# Reshaping a minibinder against a GAF domain

The target is a GAF domain-containing protein from Acetobacteraceae: MMATDFAPNFNKRPDPSSALCSLAAITAHELSPVSVLKSLEDGLATTFGYILLTVLVYDAEMRTLRRIFSTRPDINPVGGTKPVTESDWMKRVLGRGIPYIGYSREDLESVFFDHEVLWSIGCESVLNMPIVDAGKVLGSINMLHGPGWYSPEDIPTARVFAQLMVPLLLRS

The starting design is a 63-residue minibinder: MDKKEFIKLKREFILENGSIYFKNISKFYKNIYEYFKEFSKDEKENYYYYKKFKKYLDKKPSV

Predicted complex (target, then binder):
């Protein structure tokens, strides 16, 4: 037995199989974005947990981002577009399709212009998982939680959730 | 305006208006312009800080 001074492993995740199967079934039979996004919302909540979940669609031709889903529409509303620019985050996540993990308040500050809003609801870490179809980035799933909540070990499972979103984003 | 004052103004603006960014980006940038237009009597200085804030926002995403 290890000493009681060691914290539990908060990054241990439940088995995602049921959540993944449910989302896959929804995407196979439902064309409604609402049903697909609700299933994603539920699956990510049970698998990873988050304080805030958003989904962005990336239009590579117009070089724009649009938020199509938010669990906090009062602070992160859906709709509208933002031009994509030359930030390191945009090159990494949207250009190269490489996930980003921020671990701290300071990481959020370095990346997001609205980090103070994110901090105000308790967000101090992030996983930005690009949604990729054959090398082309279609958008991203963005989960935020308290400090140090996400780790590289989350990426393989988060990537499976992102792949299941490809059919919806192709029809958007 | 000094660096500390500019940082404070950016923080206050984002806390008040950040939620409308994706909803209506044209209105968001108009609100920035109006916010800095009245900052001081020096219109060139006001426009300089408006442009500086706009560049900051253009370089950073939101979730």

The site combines target strand residues such as Thr54 and Arg67, a loop running from Ile75 to Ser87, helical Trp89 and Met90, and the stretch from Glu109 to Val117. The binder approached it with helix 1, the following loop, the start of helix 2, the end of helix 3 and its C-terminal tail. All structures and outcomes here were computed, and no affinity was measured.

## Round 1: L57V

Binder Leu57, in helix 3, packed against target Phe113. With valine, the design was predicted to bind much more tightly and became the current lead. Val57 kept that contact, and new hydrogen bonds linked binder residues 56–59 to target Lys82, Thr85 and Phe113. The shorter side chain may have let the helix end settle more snugly.

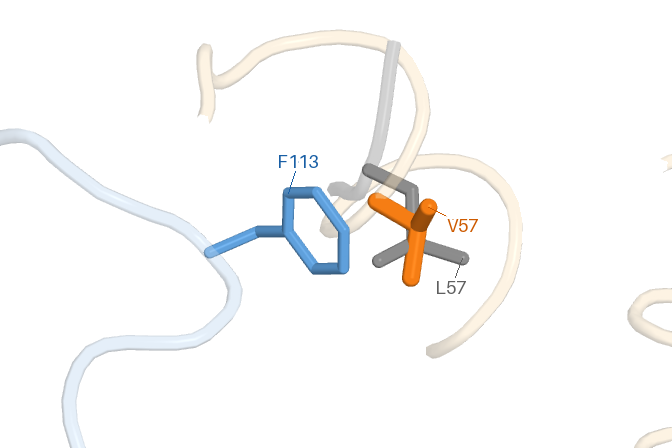
L57V beside target Phe113, with the old side chain gray, the new one orange and target residues blue. These views use one predicted model apiece and draw its polar contacts as dashes; some don't hold up in repeat predictions, and the text doesn't count them.

## Round 2: I25Y

In the current lead, Ile25 of helix 2 had no steady hold on the target. Tyrosine was predicted to weaken binding and was dropped. Its ring reached target Lys82 and Pro83, but binder residues 56–58 lost their hydrogen bonds to target Phe113 and Lys82, perhaps offsetting the gain.

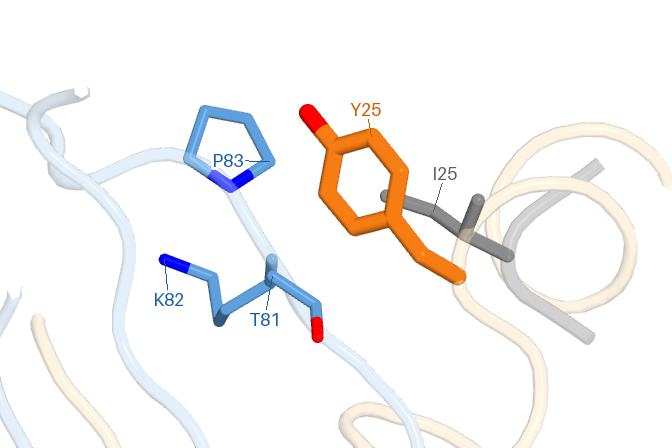
I25Y with target Thr81, Lys82 and Pro83.

## Round 3: S19G/Y56M/V57E

Binder Ser19 touched target Pro77, while Tyr56 and Val57 flanked target Phe113, with Tyr56 also hydrogen-bonding to target His115. The trio came out far behind in the prediction, with no reliable placement on the target. Removing a ring and adding a charge beside Phe113 may have hurt, but the effects cannot be separated.

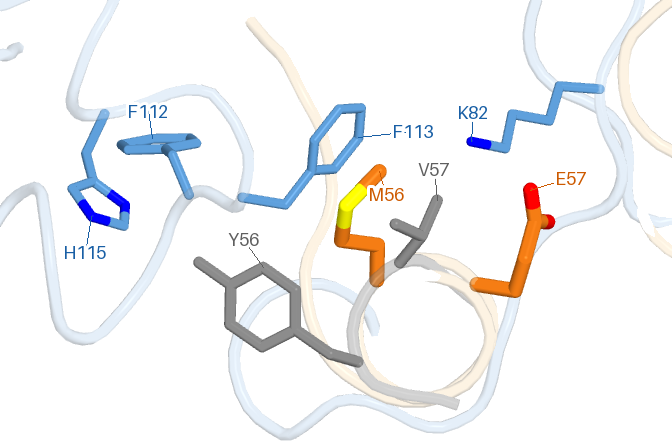
Y56M and V57E with target Lys82, Phe112, Phe113 and His115.

## Round 4: Y21W/K23A/P61T

Binder Tyr21 lay against target Lys82 and Phe113, Lys23 against Pro77, and Pro61 against Trp89, Met90, Val111 and Phe112. The combination was predicted to impair binding. Trp21 kept the same partners, but Ala23 only grazed the target, Thr61 lost Met90, and hydrogen bonds from binder residues 56–58 disappeared. No single mutation could yet be blamed.

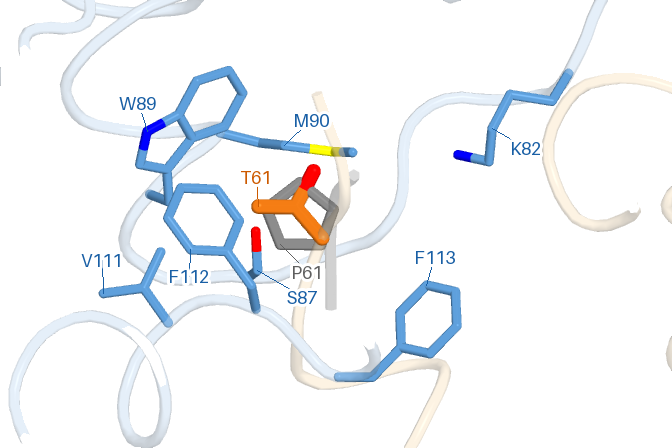
P61T amid target Trp89, Met90, Val111, Phe112 and Phe113.

## Round 5: P61T

Here only Pro61, the tail residue on that hydrophobic target patch, was replaced. Threonine was predicted to be deleterious. It added a backbone hydrogen bond to target Val111 but again lost Met90 and the bonds from binder residues 56–58. A small, polar side chain probably suits this greasy surface poorly.

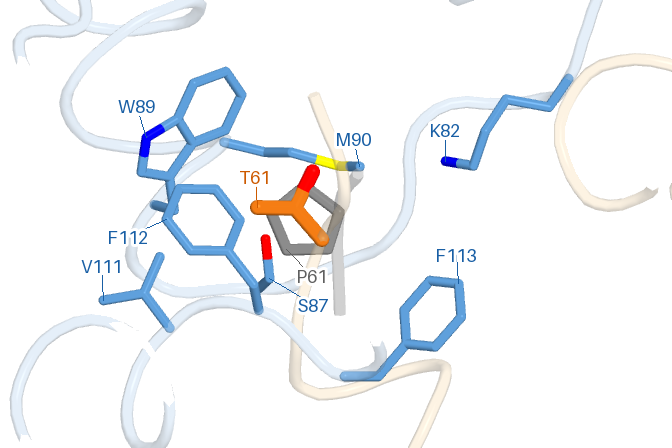
P61T alone, near target Trp89, Met90, Val111 and Phe112.

## Round 6: F22W

Binder Phe22, in the loop after helix 1, rested on target Arg67, Pro77 and Phe113. The tryptophan variant was predicted to bind far more weakly, and its position on the target was uncertain. The larger ring may not fit.

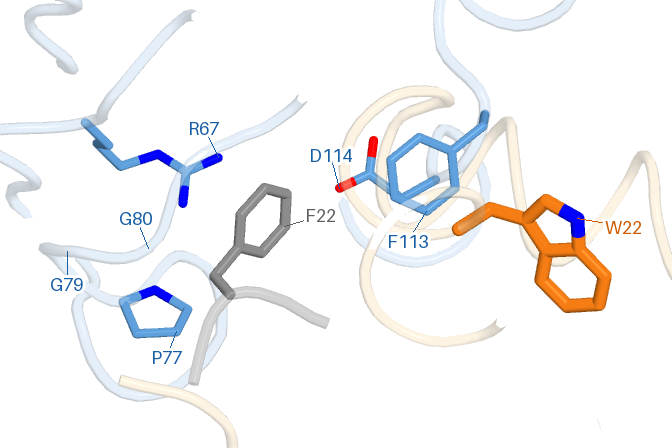
F22W, overlaid on the earlier design's pose, with target Arg67, Pro77 and Phe113.

## Round 7: K60R

Binder Lys60 ran along target Val111, Phe112 and Phe113 and hydrogen-bonded to the backbone of Glu109. Arginine was predicted to be neutral, so lysine stayed. Arg60 lost the Glu109 bond but kept the packing, suggesting that either long, basic side chain can serve.

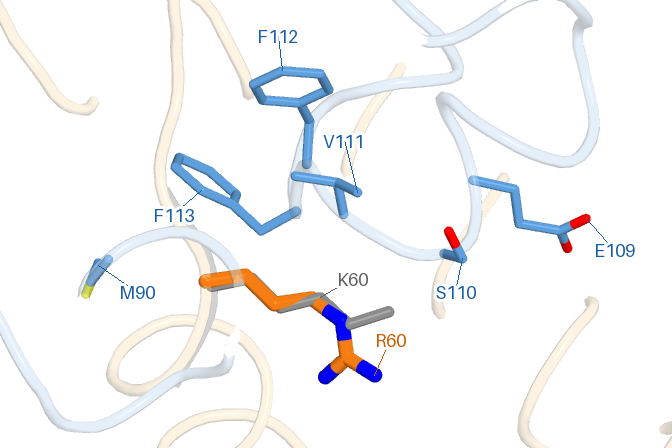
K60R alongside target Glu109, Val111, Phe112 and Phe113.

## Round 8: Y21W/K59Y/V63S

Binder Tyr21 contacted target Lys82 and Phe113, the Lys59 backbone bonded to Thr85, and Val63 nestled against Phe112, Leu118, Asn142 and Leu144. The set was predicted to impair binding severely and yielded no trustworthy complex. Serine in a largely nonpolar pocket is a plausible cause, though it was not tested alone.

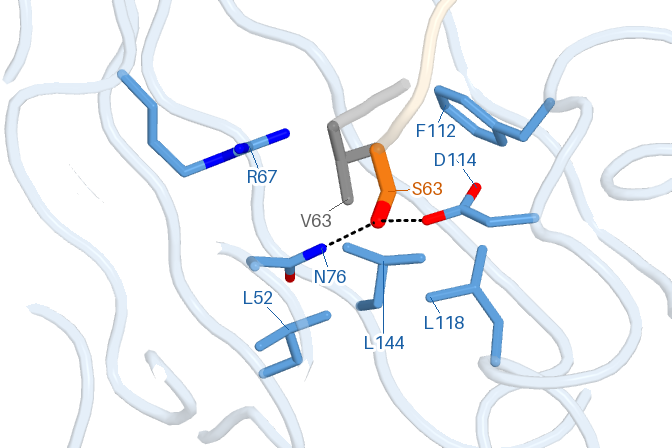
V63S near target Phe112, Leu118 and Leu144.

## Round 9: P61I

Binder Pro61 still sat on target Trp89, Met90, Val111 and Phe112. Isoleucine was predicted to strengthen binding greatly, giving a new lead. Like threonine, it supplied the backbone NH that proline lacks and bonded to Val111, but it also kept Met90, probably through its larger nonpolar side chain. The hydrogen bonds from binder residues 56–58 vanished here too, so they were apparently dispensable.

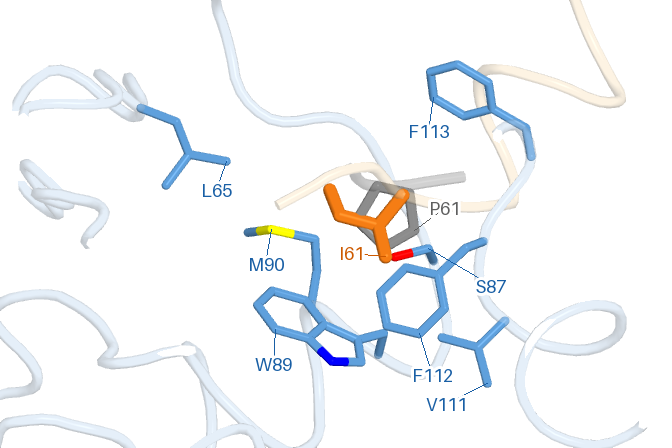
P61I with target Trp89, Met90, Val111, Phe112 and Phe113.

## Round 10: K23A

Binder Lys23 leaned on target Pro77. Alanine came out far behind in the prediction and was not kept. It merely brushed target Pro77, Gly79 and Gly80. Lost packing may have mattered in this design, though so small a contact change hardly explains the size of the drop.

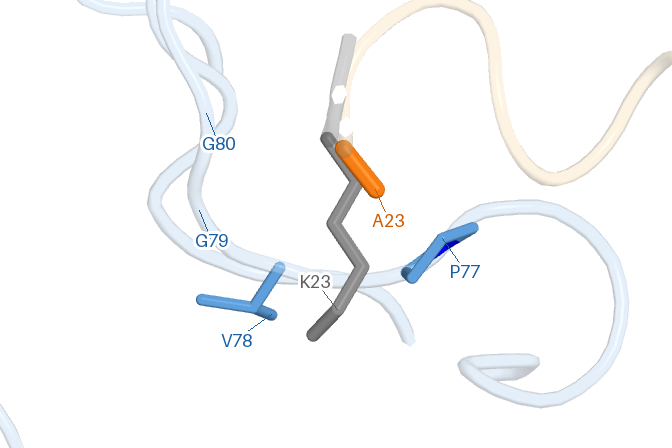
K23A opposite target Pro77, Val78, Gly79 and Gly80.

## Round 11: Y21L/F22Y/I61L

Binder Tyr21 hydrogen-bonded to target Lys82, Phe22 now reached Leu56 and Leu65, and Ile61 covered the Trp89 patch. Together the mutations were predicted to be strongly deleterious, leaving no dependable binding mode. Leucine cannot reproduce the tyrosine's hydrogen bond, and a hydroxyl at position 22 might sit badly among leucines, but the culprit is unknown.

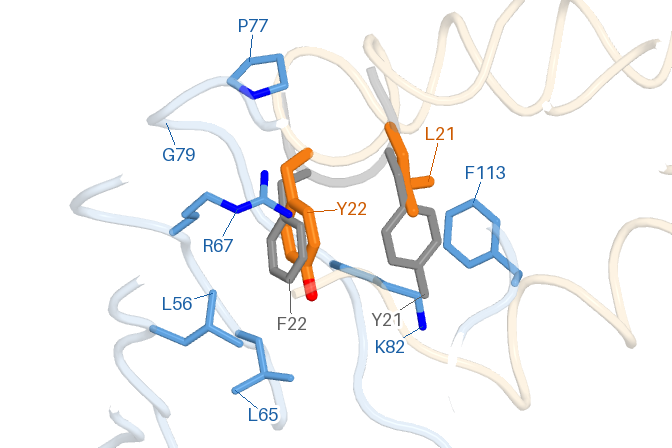
Y21L and F22Y with target Leu56, Leu65, Arg67, Lys82 and Phe113.

## Round 12: G18S/I20L/I25Y

Binder Gly18 and Ile20, in helix 1, made no lasting target contact, while Ile25 now touched target Lys82. This variant was predicted to bind more tightly, and all three mutations were carried forward. Ser18 skimmed target Asp114 and Val117, Leu20 stayed clear, and Tyr25 covered Lys82 and Pro83. Unlike in round 2, no hydrogen bonds were lost elsewhere, although the gain cannot be assigned to tyrosine alone.

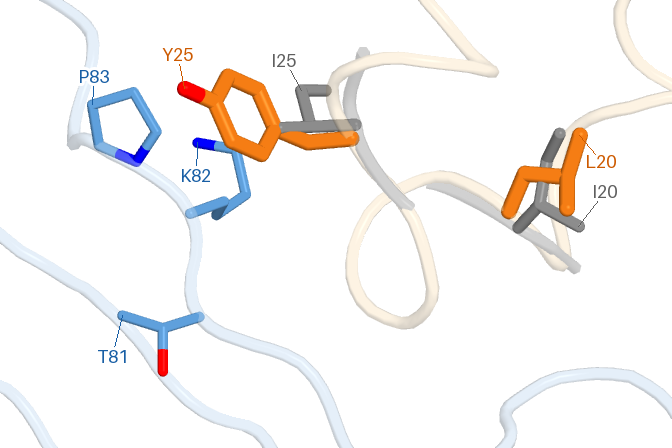
I25Y and I20L with target Thr81, Lys82 and Pro83.

## Round 13: K59G

Binder Lys59 only skirted target Glu86, Ser87 and Asp88. Glycine left predicted binding about the same and was not adopted. It remained just as peripheral, suggesting that the lysine contributed little despite the nearby acids.

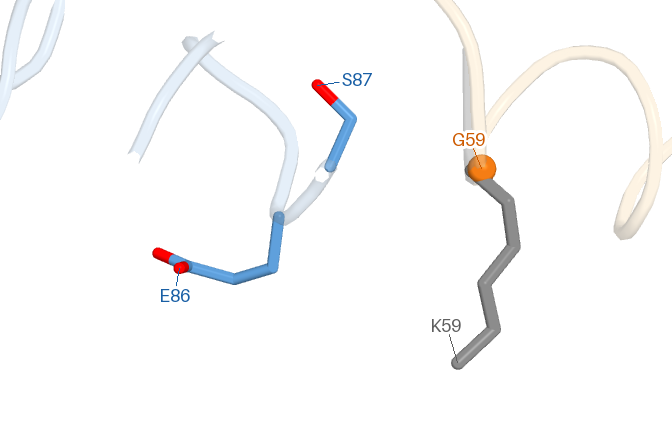
K59G near target Glu86 and Ser87.

## Round 14: S19G

Binder Ser19 rested on target Pro77. Glycine was predicted to be neutral, and the lead was unchanged. That contact faded, while binder Ser62 gained a hydrogen bond to target Arg67. By inference, S19G was probably not the main problem in round 3.

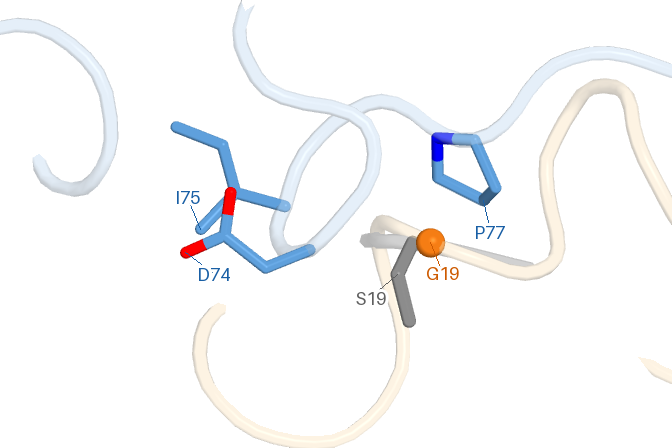
S19G beside target Asp74, Ile75 and Pro77.

## Round 15: K59H/I61M/S62Y

Binder Lys59 was peripheral, Ile61 filled the hydrophobic patch, and Ser62 hydrogen-bonded to target Asp114. The three changes were predicted to weaken binding sharply. His59 stayed marginal, and Met61 no longer packed on target Val111. Tyr62 traded the Asp114 bond for bonds to target Ile75 and Asn76, while binder Val63 lost target Leu56 and Trp89. The added bulk may have displaced the tail.

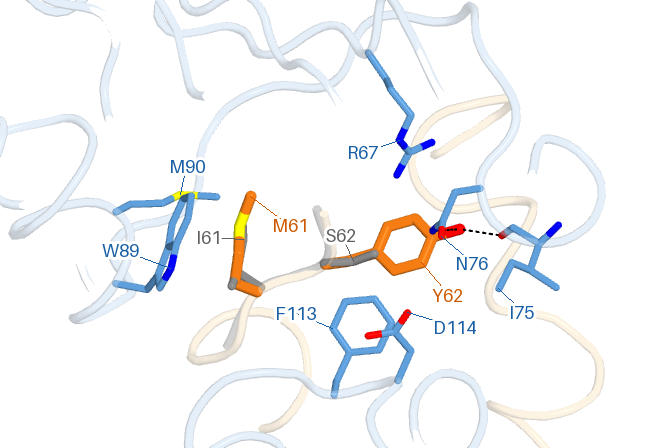
I61M and S62Y with target Ile75, Asn76, Trp89, Met90 and Asp114.

## Round 16: V63L

Binder Val63 contacted target Leu56, Trp89, Phe112 and Asn142, and its backbone bonded to Thr54 and Arg67. Leucine made no real difference to predicted binding, so valine remained. Leu63 kept the backbone bonds and exchanged target Leu56 for Asn128 and Leu144. The pocket seems to accept either aliphatic residue.

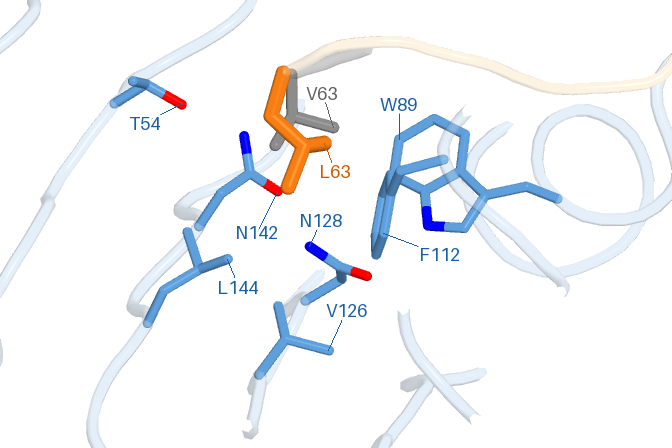
V63L among target Thr54, Trp89, Phe112, Asn128, Asn142 and Leu144.

## Round 17: R11I/K60N/S62D

Binder Arg11 formed a salt bridge with target Glu116, Lys60 bonded to the Glu109 backbone, and Ser62 bonded to Asp114. The variant was predicted to bind much more weakly and could not be placed with confidence. Removing positive charges and adding a negative one plausibly clashes with this acidic stretch, though no mutation was isolated.

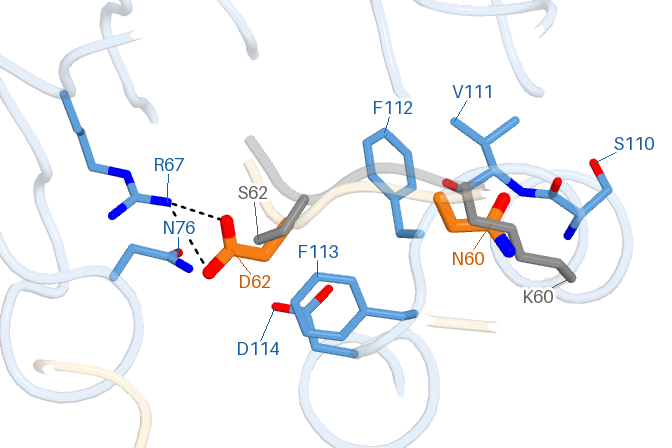
K60N and S62D with target Arg67, Phe112, Phe113 and Asp114.

## Round 18: K23A/N46Q/F53V

Binder Lys23 lay on target Pro77, whereas Asn46 and Phe53, in helix 3, had no persistent target contacts. The combination was predicted to improve binding and became the lead. Ala23 again hardly met the target, Gln46 and Val53 stayed off it, and binder Tyr29 gained contact with target Lys82. These contacts do not explain the contrast with round 10, but changes within the binder may have altered how it presented its helices.

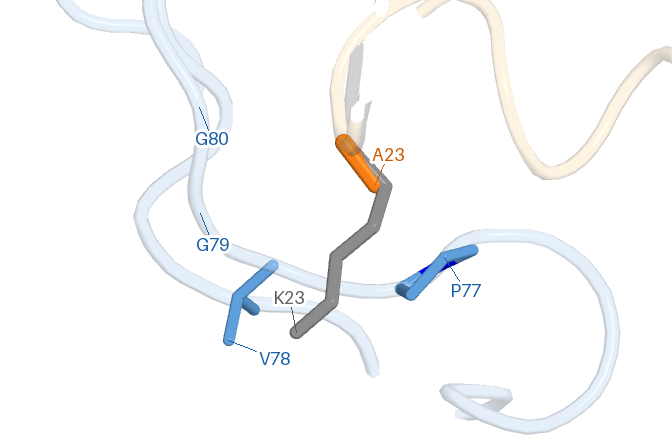
K23A facing target Pro77, Val78, Gly79 and Gly80.

## What this target wants

The best design came from round 18: MDKKEFIKLKREFILENSSLYFANYSKFYKNIYEYFKEFSKDEKEQYYYYKKVKKYVDKKISV

It carried G18S/I20L/K23A/I25Y/N46Q/F53V/L57V/P61I and was predicted to bind far more tightly than the start, with a confidently modelled interface.

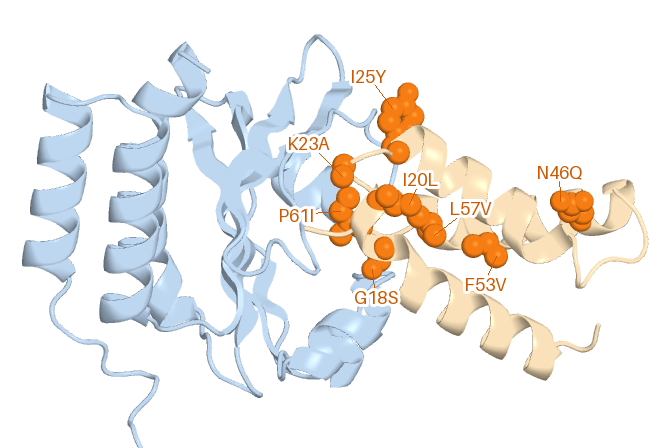
The whole final complex, with the target pale blue, the binder pale orange and side chains that differ from the start as orange spheres.

The predictions favor a binder tail that pairs its backbone with target Val111 and Phe113. They favor isoleucine at binder position 61, against target Trp89, Met90 and Phe112, and valine or leucine at 63. Between these, the best design kept a small serine that bonded to target Arg67 and Asp114. Lysine or arginine served at 60, and compact valine was preferred to leucine at 57.

Elsewhere, the favored design placed Phe22 against target Leu56, Leu65 and Arg67, surrounded target Phe113 and Lys82 with aromatic residues including Tyr21, Tyr25 and Tyr56, and paired Arg11 with target Glu116. Binder positions 19 and 59 each tolerated glycine.

The predictions argue against tryptophan at binder position 22 and threonine at 61. Bulky or acidic residues at 62, serine at 63 and glutamate at 57 are suspect, but appeared only in combinations. K23A and I25Y each fell behind alone yet belonged to sets that came out ahead, so such mutations are best judged in the design that will carry them.